The target is the head decoration protein from Desulfosarcina.

Target sequence: MEVQDTEVVSQLIAGETHEMKPVTIASGAGELARGTVLGLVTASNQYNQHNPAGSDGTETARAILVGDVDATSEDVSALAYVLGKFRTSDLIWPGGITDTQKEAALLDLQDRGILVDTDWS

Starting binder sequence: SEMREYVEELERVFERGEDAMRLFMIAESFVRVLREEGDPRYDRIIRQARYLLELFANFEIYQHDKEFSDLLLKQIREFLRELREMIEEAERQ

Backbone model:
Amino acid sequence: MEVQDTEVVSQLIAGETHEMKPVTIASGAGELARGTVLGLVTASNQYNQHNPAGSDGTETARAILVGDVDATSEDVSALAYVLGKFRTSDLIWPGGITDTQKEAALLDLQDRGILVDTDWS
Amino acid sequence: SEMREYVEELERVFERGEDAMRLFMIAESFVRVLREEGDPRYDRIIRQARYLLELFANFEIYQHDKEFSDLLLKQIREFLRELREMIEEAERQ
Repeated sequence: MEVQDTEVVSQLIAGETHEMKPVTIASGAGELARGTVLGLVTASNQYNQHNPAGSDGTETARAILVGDVDATSEDVSALAYVLGKFRTSDLIWPGGITDTQKEAALLDLQDRGILVDTDWS
Repeated sequence: SEMREYVEELERVFERGEDAMRLFMIAESFVRVLREEGDPRYDRIIRQARYLLELFANFEIYQHDKEFSDLLLKQIREFLRELREMIEEAERQ
């Protein structure tokens, strides 16, 4: 197989790698690092850090931040992964998240096609 | 070093505005060479190069979508800088 064909290369990458899309990170989210687990604020369709105790939609994990952003003072356009397989160490969780909350978030991510490879202990 | 030569070529091609397929092919060759060496010290560098591969592929697919392509170019610049830093750190050890 020749992998120089643009369409063939695009199909191979999509089938074996991550899918990403533009998102808006909500003003007030602060500094978020690459790998931050994101939820969607349903009223605005903007993303913020996953908040397991929230009620604005961010209590459901939906995406993974591609690179560092600073959304302290304004909305920020950014990229987020919406499909693919990640290592546990690739993800950044909100402070204070419990094991039960993390398990629920991992199932929410799995339902959307974001798979996390859990290390054995 | 060979790793430095690859990242310098990626940077040169990127700054000249050459097409995403050439960037993809350089990055793919880099990943293949490092994987064949099998040295686990390069795992972080290989992972970064694979993430760049994905950014280049997305840029090829979405290059006519202004919002998406502008974000991709920004992210490629950041990931190339990180890749160079990782290589320089590894060469100091």

Every structure and effect here is a computed prediction, with no measured binding behind it.

Q: Does Glu78Arg make the binder bind the target better?

A: No, predicted binding is worse than for the parent, the best design so far. On binder helix 4, Glu78 has no steady contact, whereas arginine forms a salt bridge with target Asp68. However, binder Gln48 loses its hydrogen bond to target Arg34, which may offset the gain.

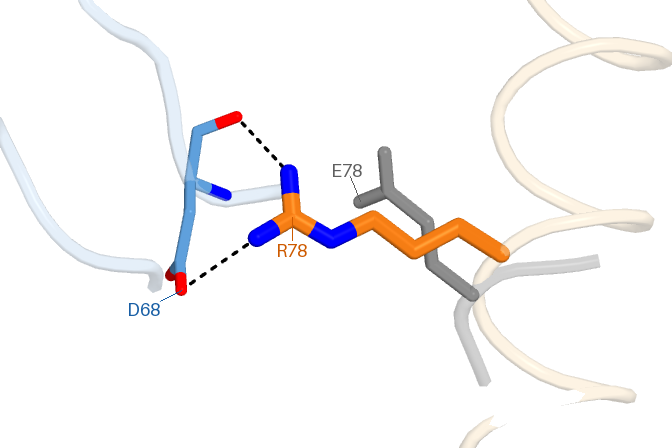
Glu78Arg beside target Asp68, with the old side chain gray, the new one orange and target residues blue. These views use one predicted model apiece and draw its polar contacts as dashes; some don't hold up in repeat predictions, and the text doesn't count them.

Q: Is Phe79Met a gain, a loss or a wash?

A: A predicted loss. Both side chains pack against target Arg34 from helix 4, so the contacts leave the drop unexplained.

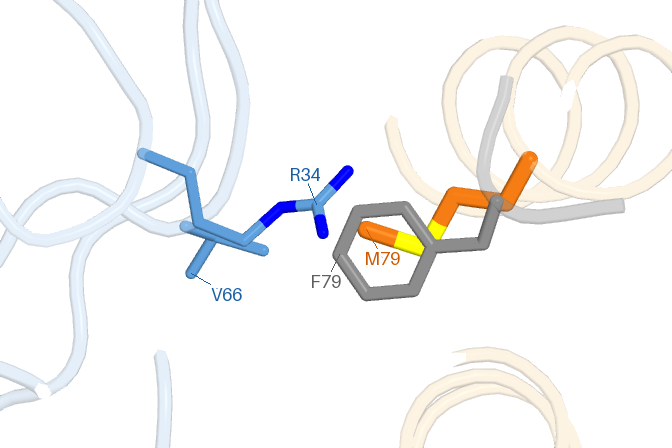
Phe79Met with target Arg34 and Val66.

Q: How does Leu55Ala/Asn58Asp/Leu71Glu affect the favorability of binding?

A: It falls sharply in the prediction, and the pose shifts. On helix 3, Ala55 loses leucine's contact with target Met20, though Asp58 packs there and hydrogen-bonds to target Tyr81. On helix 4, Leu71 covers target Pro22, Ser77, Ala78 and Leu79, while glutamate reaches only Leu79. Lost nonpolar packing is a plausible cause.

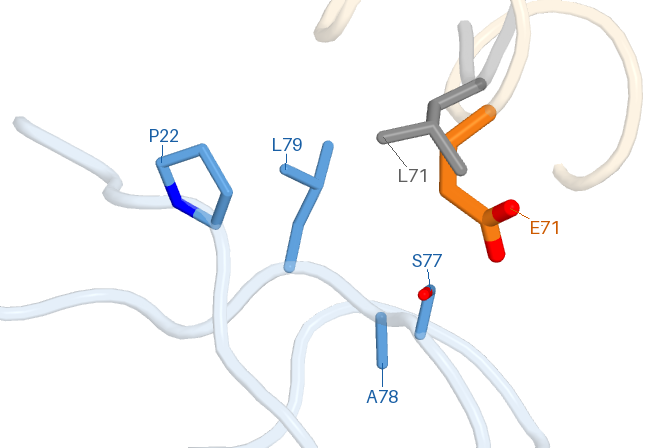
Leu71Glu with target Pro22, Ser77, Ala78 and Leu79.

Q: What is the expected effect of Glu54Asp/Glu67Arg/Phe68Ile?

A: Binding is expected to diminish greatly. Asp54 on helix 3 still hydrogen-bonds to target His18, and Arg67 on helix 4 gains packing on target Pro22. Ile68 keeps Pro22 but loses the phenylalanine's contacts with target Met20 and Leu79, perhaps because it is too short to span them.

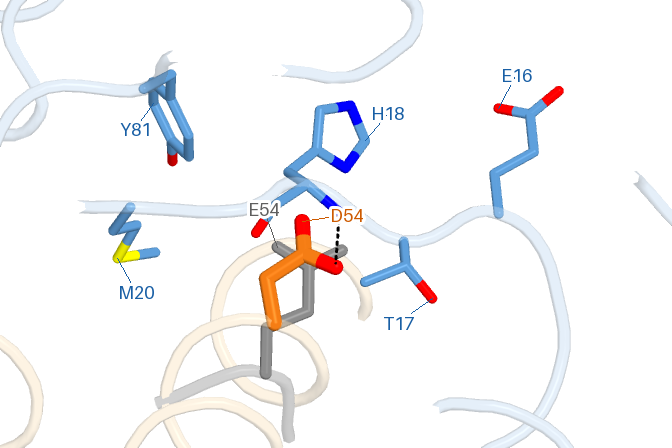
Glu54Asp with target Glu16, Thr17, His18, Met20 and Tyr81.

Q: Would Glu60Met/Leu71Asp/Glu82Asp give a stronger or weaker binder?

A: Much weaker by prediction, with no reliable placement on the target. In the parent, Glu60 on helix 3 only grazes target Thr6, while Glu82 on helix 4 pairs with target Arg34. Shortening that acid and putting charge into Leu71's largely nonpolar site could both hurt.

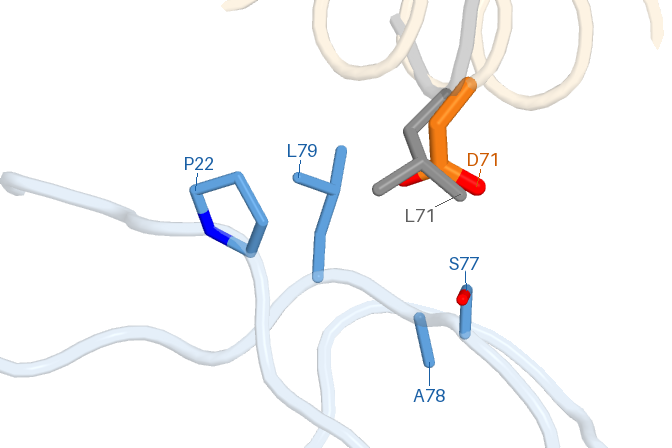
Leu71Asp, overlaid on the parent's pose, with target Pro22, Ser77, Ala78 and Leu79.

Q: Does Arg47Leu/Glu54Gln/Leu72Glu improve binding?

A: No, predicted binding is far worse, and the pose is uncertain. The candidate removes a like-charge pairing between helix 3's Arg47 and target Arg87, and neutralizes the side chain beside target His18. It also puts a charge where Leu72 on helix 4 packs against target Leu79, a possible cost.

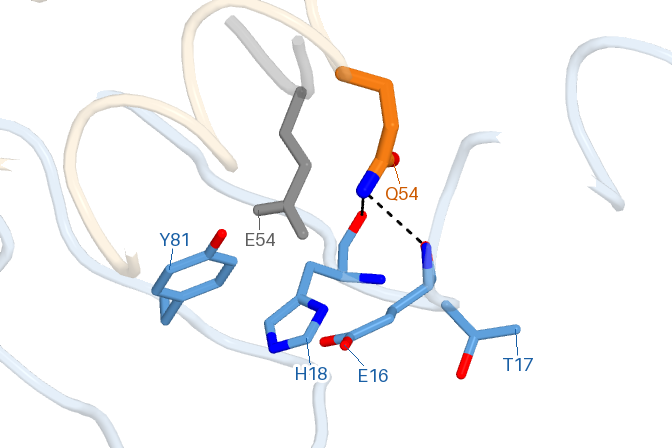
Glu54Gln with target Glu16, Thr17, His18 and Tyr81.

Q: Does Glu54Ile come out as a gain, a loss or a wash?

A: A predicted gain, and this candidate becomes the parent. Isoleucine gives up glutamate's hydrogen bond to target His18 and its contact with Thr17, but still packs on His18. Binder Asn58 now bonds to that histidine's backbone, binder Tyr51 reaches target Asp90, and binder Phe68 reaches target Lys21. A compact nonpolar side chain may let its neighbors settle better.

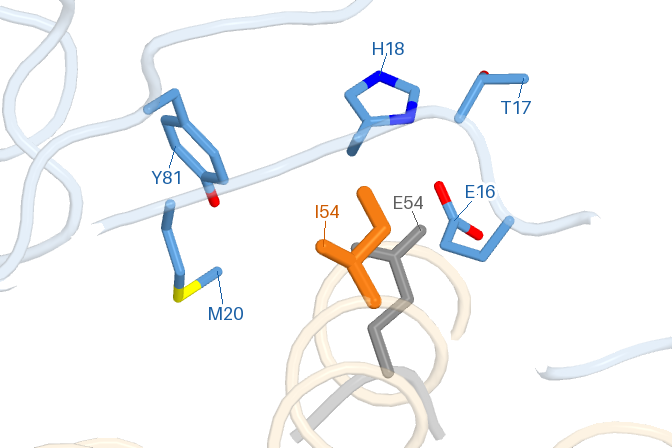
Glu54Ile with target Glu16, Thr17, His18, Met20 and Tyr81.

Q: What happens to the favorability of binding with Phe68Tyr?

A: It goes down in the prediction. Tyrosine adds a hydrogen bond to the backbone of target Met20 and keeps packing on Met20, Pro22 and Leu79, but loses Lys21. The bond may not repay the cost of burying a hydroxyl.

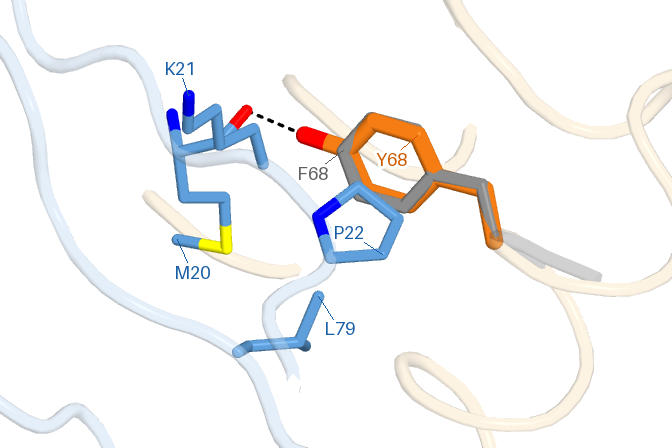
Phe68Tyr with target Met20, Lys21, Pro22 and Leu79.

Q: What effect should Ser29Asn/Ile61Lys/Tyr62His have?

A: It is expected to enhance binding, and all three replacements pass into the new parent. Neither Ser29 nor Ile61 has a steady contact. Asn29 on helix 2 packs on target Glu2 and hydrogen-bonds to the backbone of Val3. Lys61 on helix 3 bonds to the backbones of target Ile13 and Glu16 and forms a salt bridge with Glu19, while His62 gives up tyrosine's hydrogen bond to Glu19. Lysine seems well suited to these oxygen-rich surroundings, but no replacement can be credited alone.

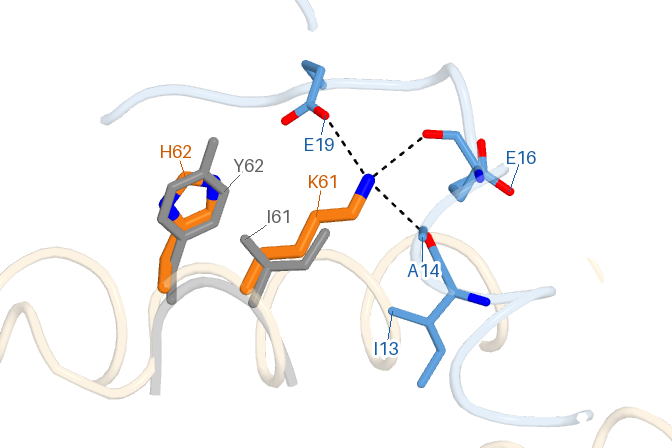
Ile61Lys/Tyr62His with target Ile13, Ala14, Glu16 and Glu19.

Q: Is the binder stronger or weaker with Glu28Lys/Glu67Val/Leu71Met?

A: Weaker, as modelled. Met71 keeps leucine's partners, and position 67 has no steady contact either way. On helix 2, Lys28 holds target Leu12 but loses Val3, and binder Phe24 and Met25 lose target Val9 and Gln4, respectively. A loosened helix 2 may be responsible.

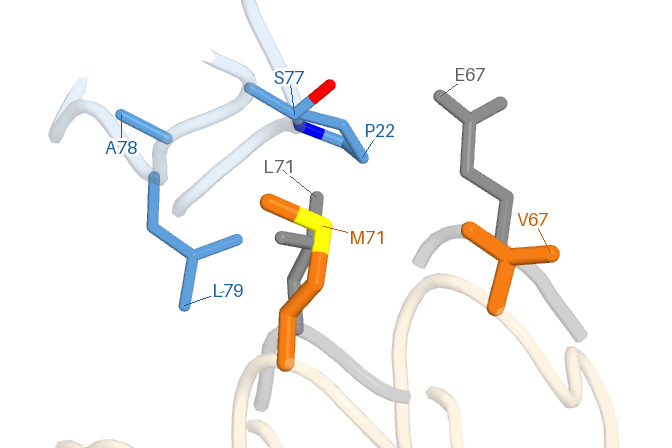
Leu71Met/Glu67Val with target Pro22, Ser77, Ala78 and Leu79.

Q: Does Arg47Glu/Glu60Lys/His62Leu help the binder hold the target?

A: No, predicted binding is far worse. Among these helix 3 replacements, Glu47 removes the like charge beside target Arg87 but forms no salt bridge. Lys60 loses glutamate's packing on target Ile13, and Leu62 has no steady partner. The pose shifts and helix 2 sheds contacts, apparently outweighing any electrostatic relief.

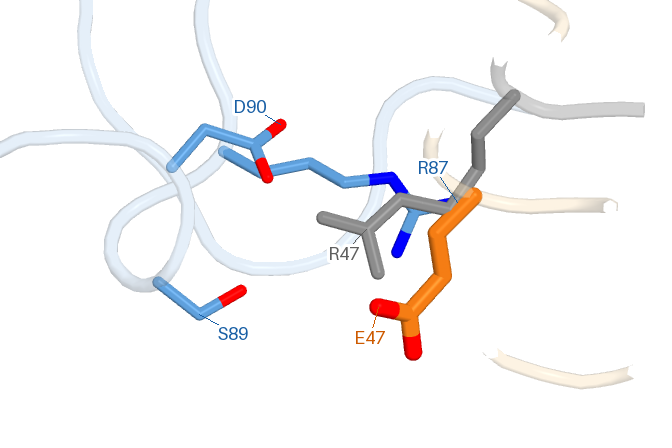
Arg47Glu with target Arg87, Ser89 and Asp90.

Q: Gain, loss or wash for Ile54Arg/Phe68Ile/Leu71Glu?

A: A large predicted loss, leaving no dependable pose. The parent uses these positions to pack on target His18 and the patch around Pro22 and Leu79. Charging two of them and shrinking the third probably undermines that packing.

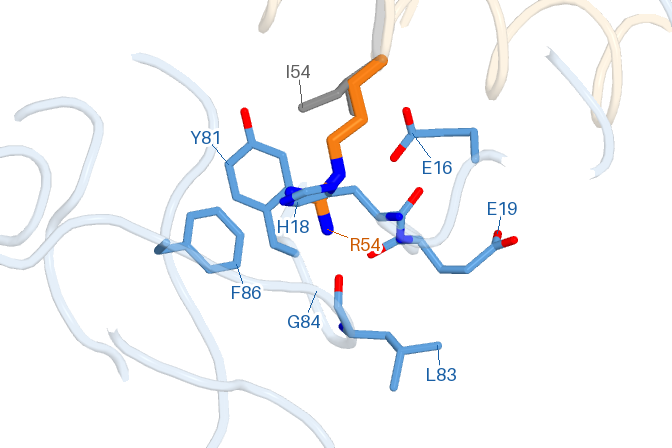
Ile54Arg, overlaid on the parent's pose, with target Glu16, His18, Glu19, Tyr81 and Phe86.

Q: How does the favorability of binding respond to Phe24Tyr/Lys61Arg/Glu82Val?

A: It is essentially unaffected in the prediction, so the parent stays. Tyr24 on helix 2 keeps the ring's contacts with target Val9, Leu12 and Ile13. Arg61 preserves lysine's backbone bonds and salt bridge, adding a bond to the backbone of target His18. Val82 loses the salt bridge to target Arg34 but also a like charge near target Asp68, effects that may cancel.

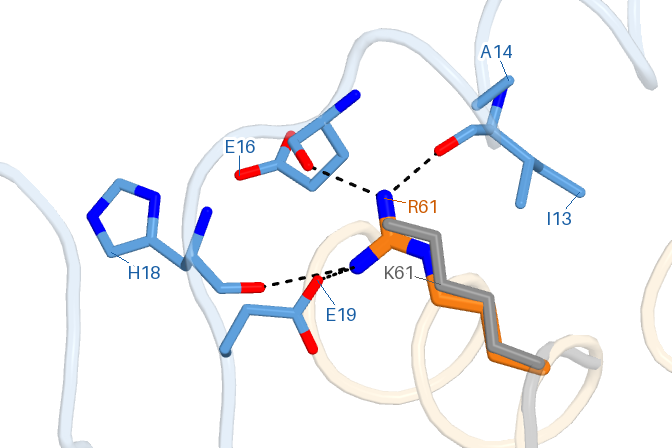
Lys61Arg with target Ile13, Ala14, Glu16, His18 and Glu19.

Q: What is Gln48Glu expected to do to binding?

A: It is expected to diminish binding greatly. This helix 3 position trades a hydrogen bond to target Arg34 for a salt bridge, and binder Phe79 loses target Val66. These contacts hardly explain so large a drop, though partly burying a charge could be costly.

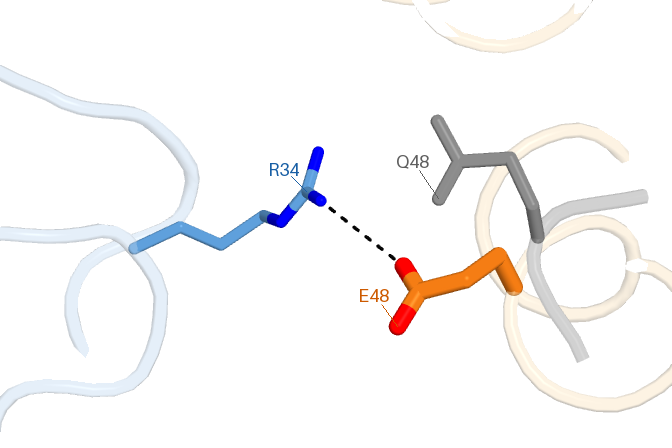
Gln48Glu with target Arg34.

Q: Would you call the Arg47Asn/Tyr51Trp/Leu71Phe candidate stronger or weaker?

A: Far weaker by prediction, with no trustworthy pose. In the parent, Arg47 lies against target Arg87, and Tyr51 on helix 3 packs on target Tyr81 and hydrogen-bonds to Asp90. Tryptophan lacks that hydroxyl, and larger side chains at both 51 and 71 may crowd the interface.

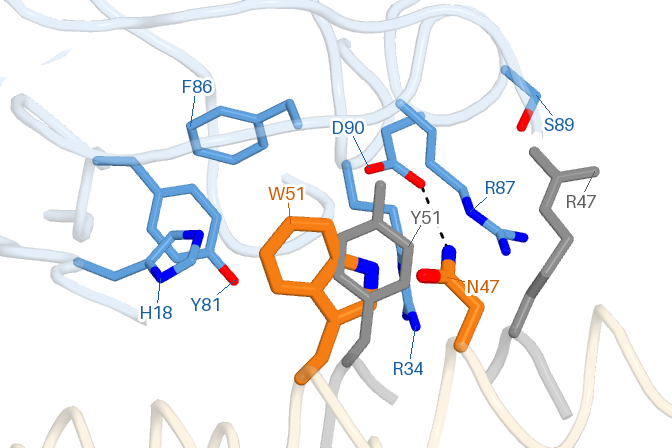
Tyr51Trp/Arg47Asn with target His18, Arg34, Tyr81, Arg87 and Asp90.

Q: Does Ala57Val/Glu60Leu/Leu71Tyr make for better binding?

A: No, it is predicted to bind far worse. On helix 3, Val57 keeps target Glu16 but loses Ile13, Leu60 only brushes Ile13, and binder Lys61 loses its bond to that residue's backbone. Tyr71 loses target Ala78. Extra nonpolar bulk seems to fit these sites poorly.

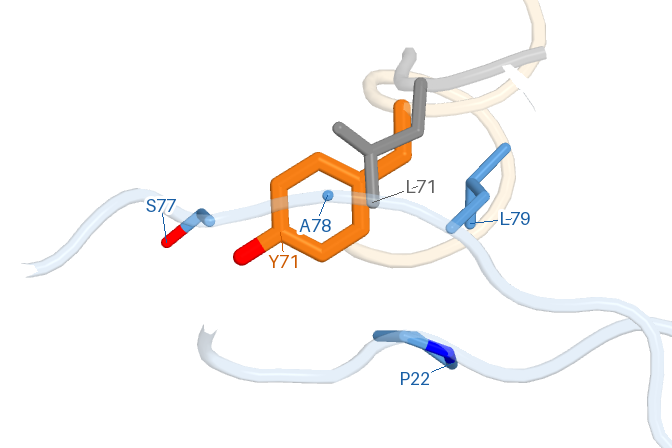
Leu71Tyr with target Pro22, Ser77, Ala78 and Leu79.

Q: Is Phe24Tyr/Asp43Glu/Phe79Gly a gain, a loss or a wash?

A: A predicted wash, and the parent is kept. Tyr24 again preserves its packing, and position 43 on helix 3 has no steady contact. Gly79 abandons target Arg34 and Val66, but binder Tyr51 moves onto them from target Tyr81 and Asp90, possibly compensating.

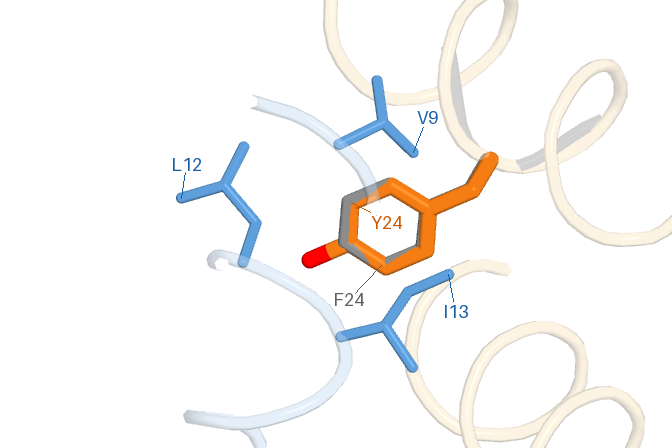
Phe24Tyr with target Val9, Leu12 and Ile13.

Q: How is the favorability of binding affected by Asn58Met?

A: It is predicted to go down. Methionine still packs on target Met20 but cannot make asparagine's hydrogen bonds to the backbones of target His18 and Met20. Their loss is the likely cause, and helix 2 also loses contacts.

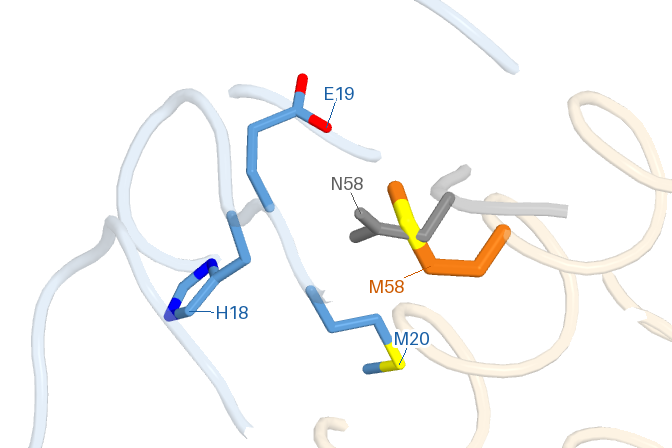
Asn58Met with target His18, Glu19 and Met20.

Q: What is the expected effect of Arg12Glu?

A: Essentially no effect is expected, and the parent stands. Neither side chain on helix 1 makes steady contact with the target, which probably explains why reversing the charge matters so little.

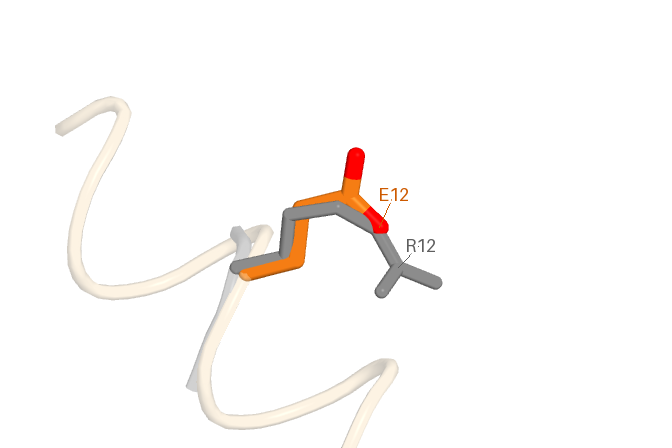
Arg12Glu, with no target residue close enough to draw.

The best design carries Ser29Asn/Glu54Ile/Ile61Lys/Tyr62His and is predicted to bind far better than the start, with a confidently modelled interface.

Final binder sequence: SEMREYVEELERVFERGEDAMRLFMIAENFVRVLREEGDPRYDRIIRQARYLLILFANFEKHQHDKEFSDLLLKQIREFLRELREMIEEAERQ

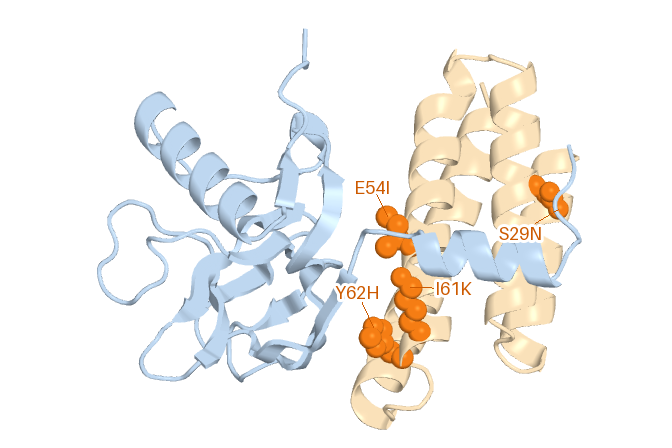
The final complex, with the target pale blue, the binder pale orange and side chains that differ from the start as orange spheres.

On binder helix 3, the predictions favor nonpolar isoleucine at 54 against target His18, asparagine at 58 for backbone hydrogen bonds, and neutral glutamine at 48 beside target Arg34. Lysine, or perhaps arginine, at 61 suits target Glu19 and the nearby backbone. The best design also retains Tyr51, Leu55, Ala57 and Glu60, though none is tested alone.

On helix 4, they favor Phe68, Leu71 and Leu72 over the target patch formed by Met20, Pro22 and Leu79. Every candidate replacing Leu71 fares worse, although each carries other changes too. Positions 79 and 82 appear more negotiable. On helix 2, either phenylalanine or tyrosine at 24 covers target Val9, Leu12 and Ile13, while Glu28 and Asn29 engage the target's N-terminus.

The predictions argue against charge or extra bulk in the nonpolar patch, a hydroxyl at 68, and adding salt bridges simply because a partner is within reach: those at 48 and 78 both come with weaker predicted binding.